# Substitutions in a nanobody against a DUF7344 domain

The target was a DUF7344 domain-containing protein from Natrialbaceae.

Target sequence: MLPLVSEPESLSTLQSTPATETDPATDLLADQQRRTVLEYLVEHDRPVSLVELAEYVTLEQRGHPSGALAATGDALLGTRRRVQLSLRHVHLPALAAADAIDFDVDTNTISLREIGAELLIRR

Starting nanobody, numbered sequentially along the chain: QVQLVESGGGLVQAGGSLRLSCAASGYPFDRLLIGWFRQAPGKEREGVAAMNMGTGRALYADSVKGRFTISRDKGKNTVYLQMDSLKPEDTATYYCAAYVLRLSPGDRVHWGQGTQVTVSS

Predicted starting complex, target first:
């Protein structure tokens, strides 16, 4: 593996805290879907369902479904299902592990925590 | 564009109270997410509280819940942090920061200069 690039600190024995790729906030919000989730939660002052998030993320990703009736009906539904699975199994667990959200598996709802708002501001 | 001016820091005895203020200008206040952050020497900057200025929804770090209260005065474009039951571990430089909602991603974050809070035993 390559040596570390130049950092303000020596490579000898430390936990570096630069404002770069090692910042947990930078890593988490590199993914557009995770960023979109946090922004949606900030804008909505209530717990939000997984289905609602998946729909919003799908629409935000591709914009308006202006051709959906003719060309994209089944493709849009397939995309929403893939987004929902990705949120449930990858992105929401990553956000919850960082304490950015609460994910209530019994109600399948998501709520914003202060760290989630902090990640948007700090980013 | 967004400009933030903090005030209200100082020295206080443990168990005491302080109120920090952050006056915001240069952008519509109700479109801001404003948070308070703090950084003690040798530690990472951490979030303390945040508020959506449009809705008034407040969020708190677990370490300050029940002791700190974030509030706003929309008429003065000012957000406050009321800090009660202060402990020596609350000693830090406190910053306010604003994130502009609903614009394209990018550099939408603006920071104040910071105000020192020192809690003595």
């Amino acid at each position: 593996m390559l040596p570390l690039v130049s950092e303000p600190e020596s490579l000898s024995t430390l936990q570096s805290t630069p404002a770069t790729e090692t910042d947990p906030a930078t890593d988490l919000l590199a993914d557009q879907q995770r960023r979109t989730v946090l922004e949606y939660l900030v804008e909505h002052d209530r717990p939000v369902s997984l289905v609602e998030l998946a729909e919003y993320v799908t629409l935000e990703q591709r914009g308006h479904p202006s051709g959906a009736l003719a060309a994209t009906g089944d493709a849009l539904l397939g995309t929403r299902r893939r987004v929902q699975l990705s949120l449930r199994h990858v992105h929401l667990p990553a956000l919850a592990a960082a304490d950015a959200i609460d994910f209530d598996v019994d109600t399948n709802t998501i709520s914003l925590r202060e760290i989630g708002a902090e990640l948007l501001i700090r980013r | 564009q967004v400009q933030l001016v903090e005030s209200g820091g100082g020295l206080v005895q443990a168990g005491g109270s302080l109120r920090l203020s952050c006056a915001a200008s240069g952008y519509p206040f109700d479109r801001l997410l404003i948070g308070w952050f703090r950084q003690a020497p040798g530690k990472e900057r951490e979030g303390v509280a945040a508020m959506n200025m449009g809705t008034g929804r407040a969020l708190y770090a677990d370490s300050v819940k029940g002791r700190f209260t974030i509030s706003r005065d929309k008429g003065k474009n000012t957000v406050y942090l009321q800090m009660d039951s202060l402990k020596p571990e609350d000693t830090a430089t406190y910053y306010c920061a604003a994130y502009v909602l609903r614009l394209s991603p990018g550099d939408r974050v603006h920071w104040g200069q910071g105000t020192q809070v020192t809690v003595s035993s």

All structures and effects on binding described here came from computer prediction, not from laboratory measurement.

## R102T

We began in the nanobody's CDR3 with R102T, and predicted binding was greatly reduced. The arginine had rested against the target's E43 and formed a salt bridge with it. Threonine is short and uncharged, so it presumably could not replace that pairing. No reliable pose emerged, and the starting sequence remained our working design.

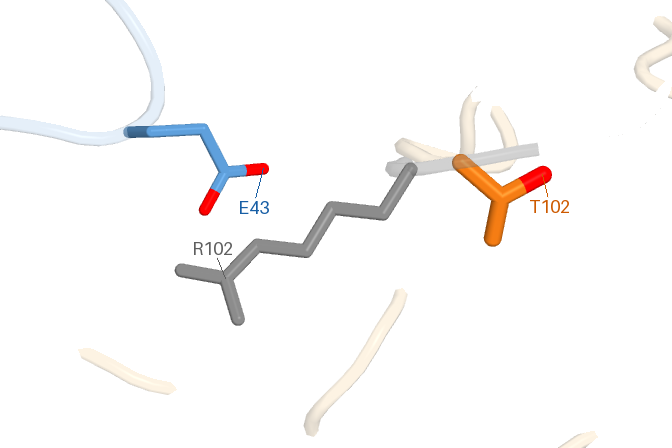
R102T laid onto the earlier pose beside target E43, with the old side chain in gray, the new one in orange and target residues in blue. The close-ups each come from a single predicted structure, whose polar contacts are dashed; some don't hold up in repeat predictions, and the text doesn't count them.

## Y99D

Y99D, also in CDR3, was strongly disfavored by the calculation and was dropped. The tyrosine had done double duty, hydrogen bonding to the target's E39 while lying against its L120 and I121. Aspartate probably failed on both fronts, offering little nonpolar surface and bringing negative charge toward a glutamate, although the variant gave no dependable pose to inspect.

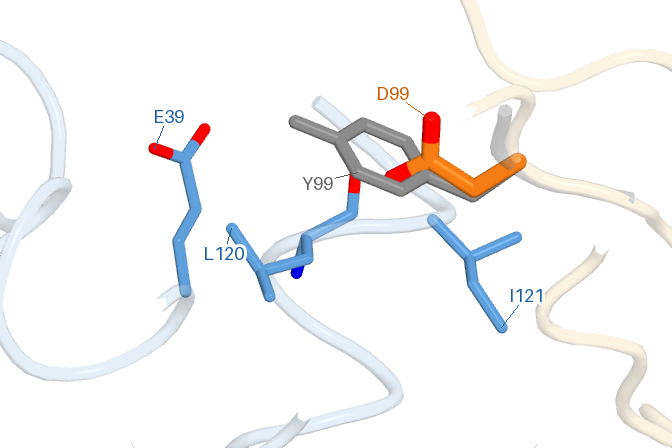
Y99D superimposed on the earlier pose, with target E39, L120 and I121.

## L33K

In CDR1, L33K ranked far below the working design in the prediction. The leucine had sat against the target's V42, A117 and I121, a hydrophobic patch spanning neighboring helices. Burying a charged lysine there would likely be costly. The binder could no longer be placed with confidence, and we kept leucine.

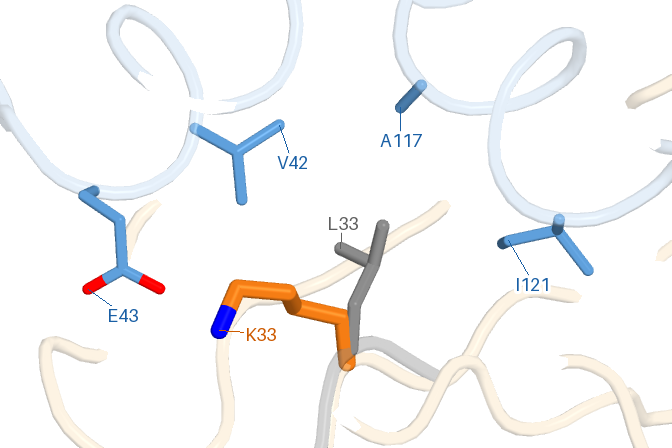
L33K overlaid on the earlier pose, with target V42, E43, A117 and I121.

## L33V

What about a more conservative substitution? L33V also underperformed badly in silico, leaving the pose uncertain, and was discarded. Valine is hydrophobic, but it is shorter than leucine and branches closer to the backbone. We can infer that reaching the target's V42, A117 and I121 took the right size and shape as well as nonpolar character.

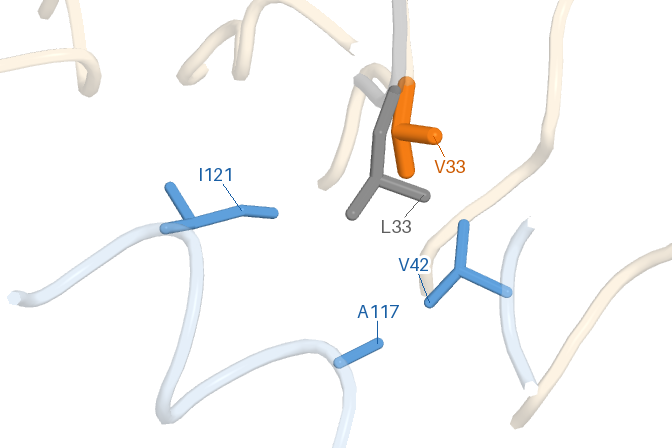
L33V laid onto the earlier pose, with target V42, A117 and I121.

## V109T

With V109T, late in CDR3, the nanobody was predicted to bind much more tightly. Valine had simply leaned on the target's I121. Threonine, which has nearly the same shape, kept that contact and added a hydrogen bond to the I121 backbone. The gain plausibly came from satisfying a polar backbone group without giving up the packing. This became the working design.

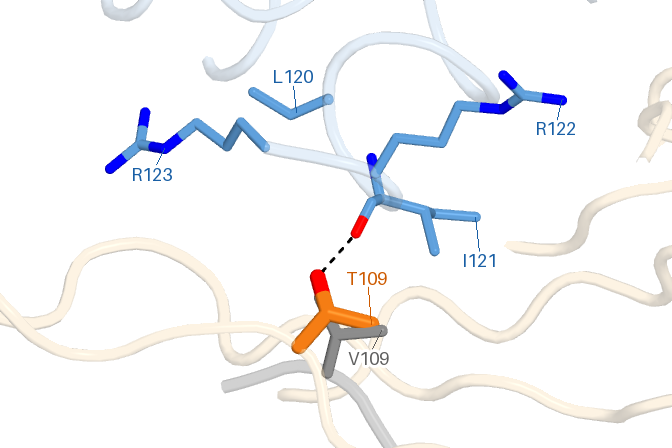
V109T shown with target L120, I121, R122 and R123.

## N52A

Next came N52A in CDR2, which improved predicted binding and was carried forward. Asparagine had contacted the target's V42 and hydrogen bonded to its backbone, whereas alanine only grazed it.

Why would losing a hydrogen bond help? The answer may have lain elsewhere. The binder's R57 gained a hydrogen bond to the backbone of target L41 and a contact with L112, and the binder's R108 was no longer close to the like-charged R123 of the target. Perhaps the smaller side chain let the interface settle more comfortably.

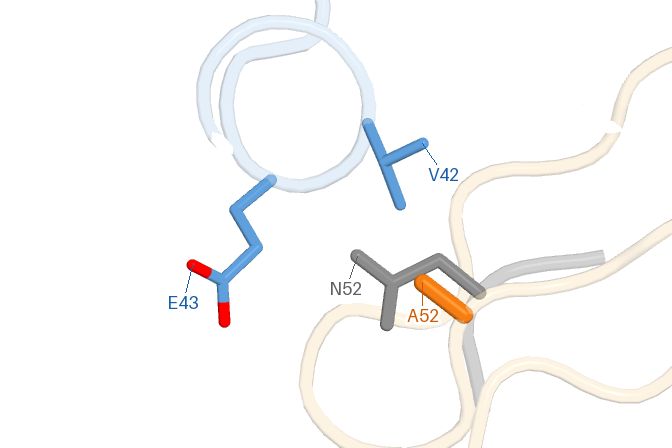
N52A shown with target V42 and E43.

## G54R

G54R, further along CDR2, left predicted binding essentially unchanged. Glycine had made no lasting contact, while arginine formed a salt bridge with the target's E43. The new contact did not explain the flat result, though exposed salt bridges often return little once the loss of water and side-chain freedom is paid for. The working design kept its glycine.

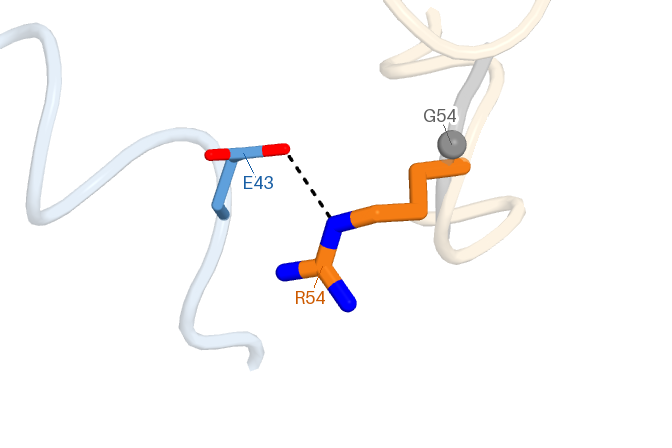
G54R shown with target E43.

## L33Q

Back in CDR1, L33Q was predicted to bind far more weakly and was set aside. In the working design, leucine touched the target's V42, A117, L120 and I121; with glutamine there was no trustworthy pose. A polar amide would be poorly suited to that surface. Taken with lysine and valine, this suggested that the position needed both leucine's hydrophobicity and its reach.

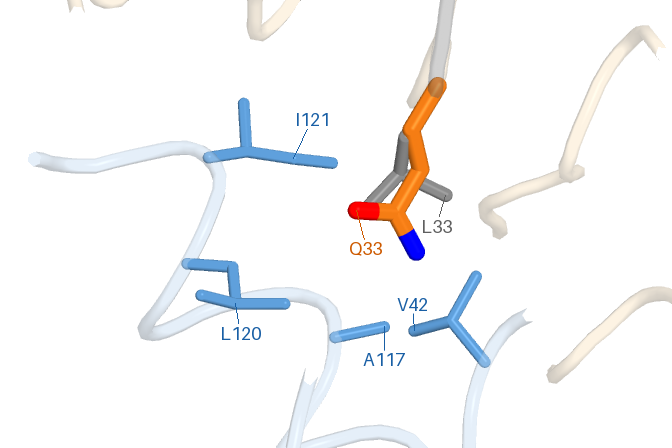
L33Q superimposed on the earlier pose, with target V42, A117, L120 and I121.

## R57F

The calculation favored R57F in CDR2, and it joined the working design. Arginine had formed a salt bridge with the target's D45, hydrogen bonded to the backbone at L41 and H44, and lain against D45 and L112. Phenylalanine gave up the polar bonds and spread over V42, H44, D45 and L112.

Meanwhile, the binder's Y99 gained a hydrogen bond to target R35, and the binder's R108 came against R35 and lost its salt bridge to target E39. Aromatic packing apparently could stand in for the arginine's bonds, but these other shifts may have contributed to the gain.

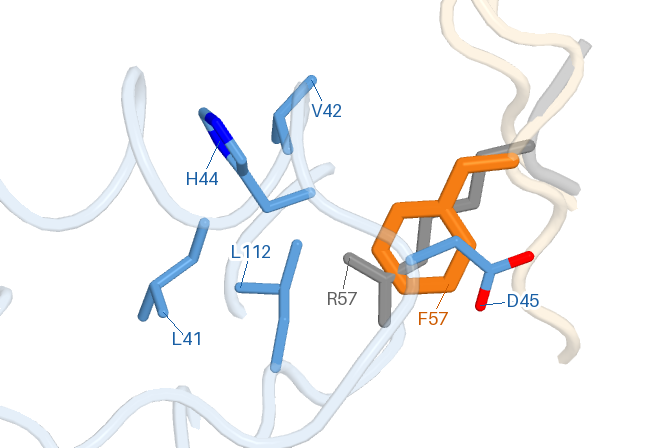
R57F shown with target L41, V42, H44, D45 and L112.

## R102P

R102P sharply reduced predicted binding and was not kept. By now this CDR3 arginine had a salt bridge to the target's E43, a hydrogen bond to its Y56 and a backbone hydrogen bond to its E39. Proline has neither a charge nor a backbone NH, and it restricts loop geometry. As with threonine, no convincing pose was found, pointing to the lost arginine side chain as a likely shared cause.

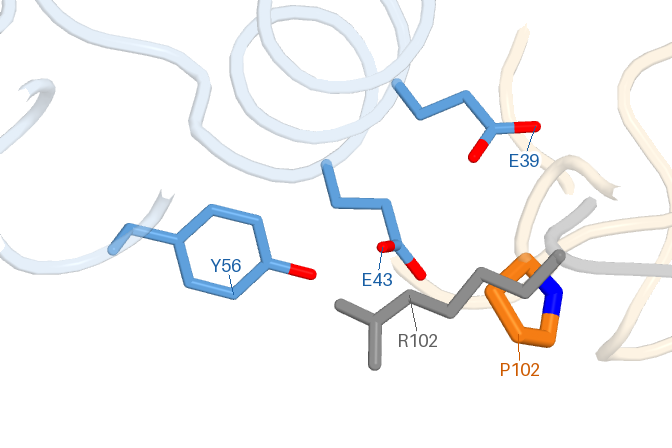
R102P overlaid on the earlier pose, with target E39, E43 and Y56.

## A97L

At the base of CDR3, A97L ranked much lower in the calculation, so alanine stayed. It had only brushed the target's I121, and the leucine variant had no well-defined pose. So light a contact hardly accounted for the loss. One possibility is that the larger side chain crowded the interface or the nanobody's own neighboring residues.

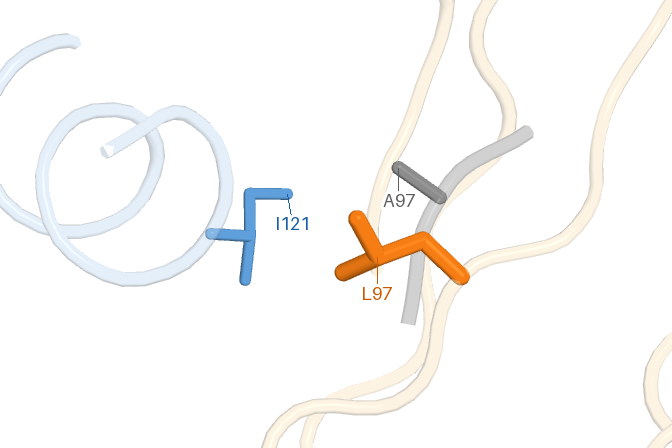
A97L shown with target I121.

## A50Y/G54R/V100I

The combination A50Y/G54R/V100I outperformed the working design in silico, and all three substitutions were carried forward. In CDR2, A50 had scarcely reached the target's A117, whereas tyrosine lay along the helix bearing E114, A117, E118 and I121 and hydrogen bonded to E118. R54 again formed a salt bridge with target E43, where glycine had no steady partner. In CDR3, V100 had lacked a stable contact, and isoleucine just grazed target E39.

The binder's A52 also came against target E43, while its D62 ended up near the like-charged target E114. The tyrosine's broad contact is a tempting explanation, especially as G54R alone had been neutral, but this design could not apportion the credit.

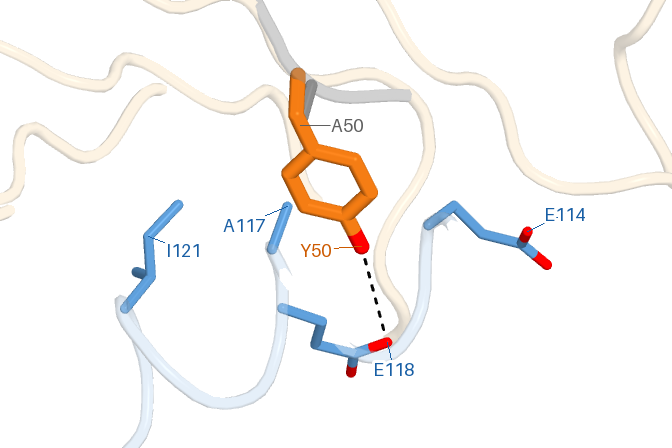
A50Y shown with target E114, A117, E118 and I121.

## Y50D

Y50D was heavily disfavored by the calculation, and we retained tyrosine. Its ring had covered the target's E114, A117, E118 and I121, with a hydrogen bond to E118. Aspartate would remove that cover and put negative charge beside the glutamates. Repulsion seems a likely factor, since the small, neutral alanine had allowed a confident pose here earlier and aspartate did not.

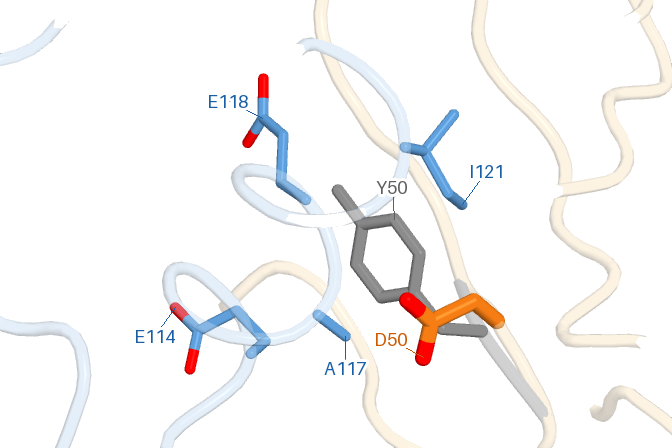
Y50D laid onto the earlier pose, with target E114, A117, E118 and I121.

## F57R

The reversion F57R ranked about level with the working design in the prediction. Phenylalanine had contacted the target's V42, H44, D45 and L112. Arginine kept all but V42 and recovered its salt bridge to D45 and its hydrogen bonds to the L41 and H44 backbone, while the binder's A52 lost its contact with V42. Phenylalanine stayed, but its earlier advantage seemed to depend on the surrounding sequence.

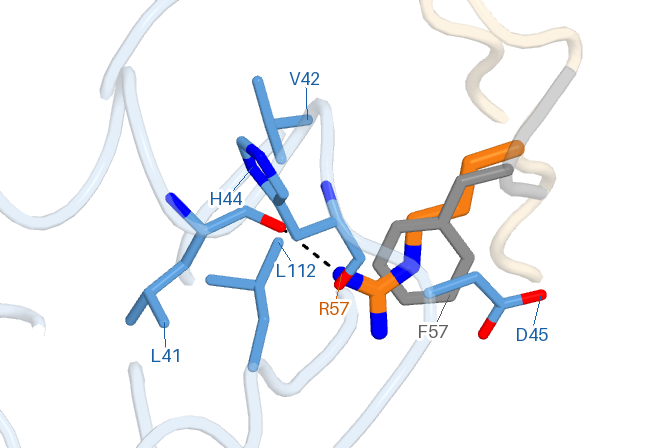
F57R shown with target L41, V42, H44, D45 and L112.

## D30S

In CDR1, D30S made no appreciable difference to predicted binding and was not adopted. Aspartate and serine each made only glancing contact with the target's E43. Removing a negative charge near a glutamate might sound useful, but this position was probably too peripheral for it to matter.

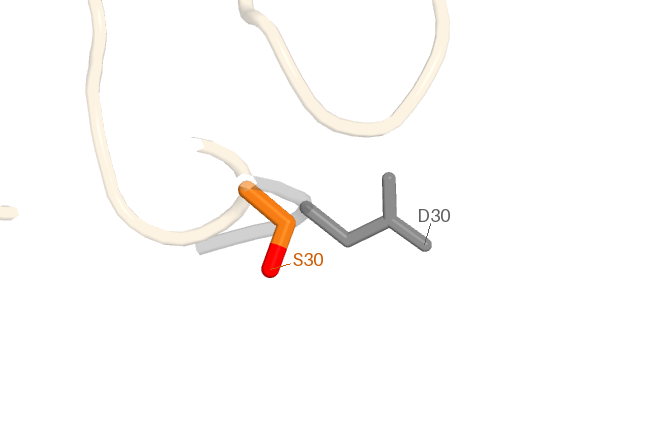
D30S, with no target residue close enough to be drawn.

## Y50F

With Y50F, predicted binding was about the same. Phenylalanine preserved the contacts with the target's E114, A117, E118 and I121 but lost the hydrogen bond to E118. Elsewhere, the binder's G47 gained a backbone hydrogen bond to E118, and its L101 met target V42. The ring therefore seemed to matter more than the hydroxyl, although those new contacts may have compensated. The working design kept tyrosine.

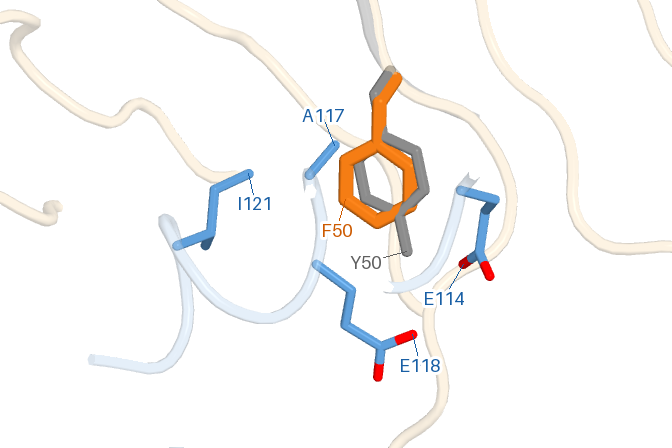
Y50F shown with target E114, A117, E118 and I121.

## The final design and what the target wants

The best design carried A50Y/N52A/G54R/R57F/V100I/V109T. It had a confidently modelled interface and was predicted to bind far more tightly than the starting nanobody.

Final sequence: QVQLVESGGGLVQAGGSLRLSCAASGYPFDRLLIGWFRQAPGKEREGVAYMAMRTGFALYADSVKGRFTISRDKGKNTVYLQMDSLKPEDTATYYCAAYILRLSPGDRTHWGQGTQVTVSS

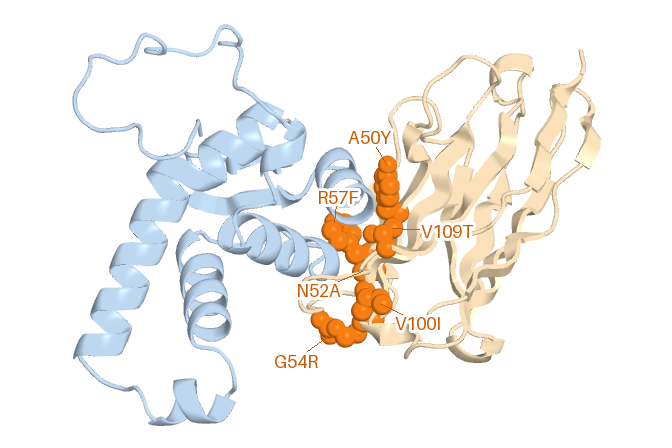
The final complex, with the target in pale blue, the binder in pale orange and side chains that differ from the start as orange spheres.

So what did the predictions favor? First, they favored close nonpolar coverage of the target's V42, A117, L120 and I121. The binder's L33 supplied this, flanked by framework F37 and by Y99, which also hydrogen bonded to target R35 and E39. An aromatic ring, tyrosine or phenylalanine, suited binder position 50 along the E114 to I121 helix. At position 109, threonine combined packing on target I121 with a bond to its backbone, giving a large predicted gain.

Second, they favored keeping the binder's R102 opposite target E43, whereas an extra salt bridge from position 54 brought no clear benefit alone. Alanine was preferred to asparagine at binder position 52. Position 57, facing target D45 and L112, accepted phenylalanine or arginine, with phenylalanine ahead in one setting and level in another.

Finally, the predictions argued against shortening L33 or making it polar, replacing R102 with threonine or proline, enlarging A97 to leucine, and putting aspartate at binder positions 50 or 99, where the target already presented glutamates.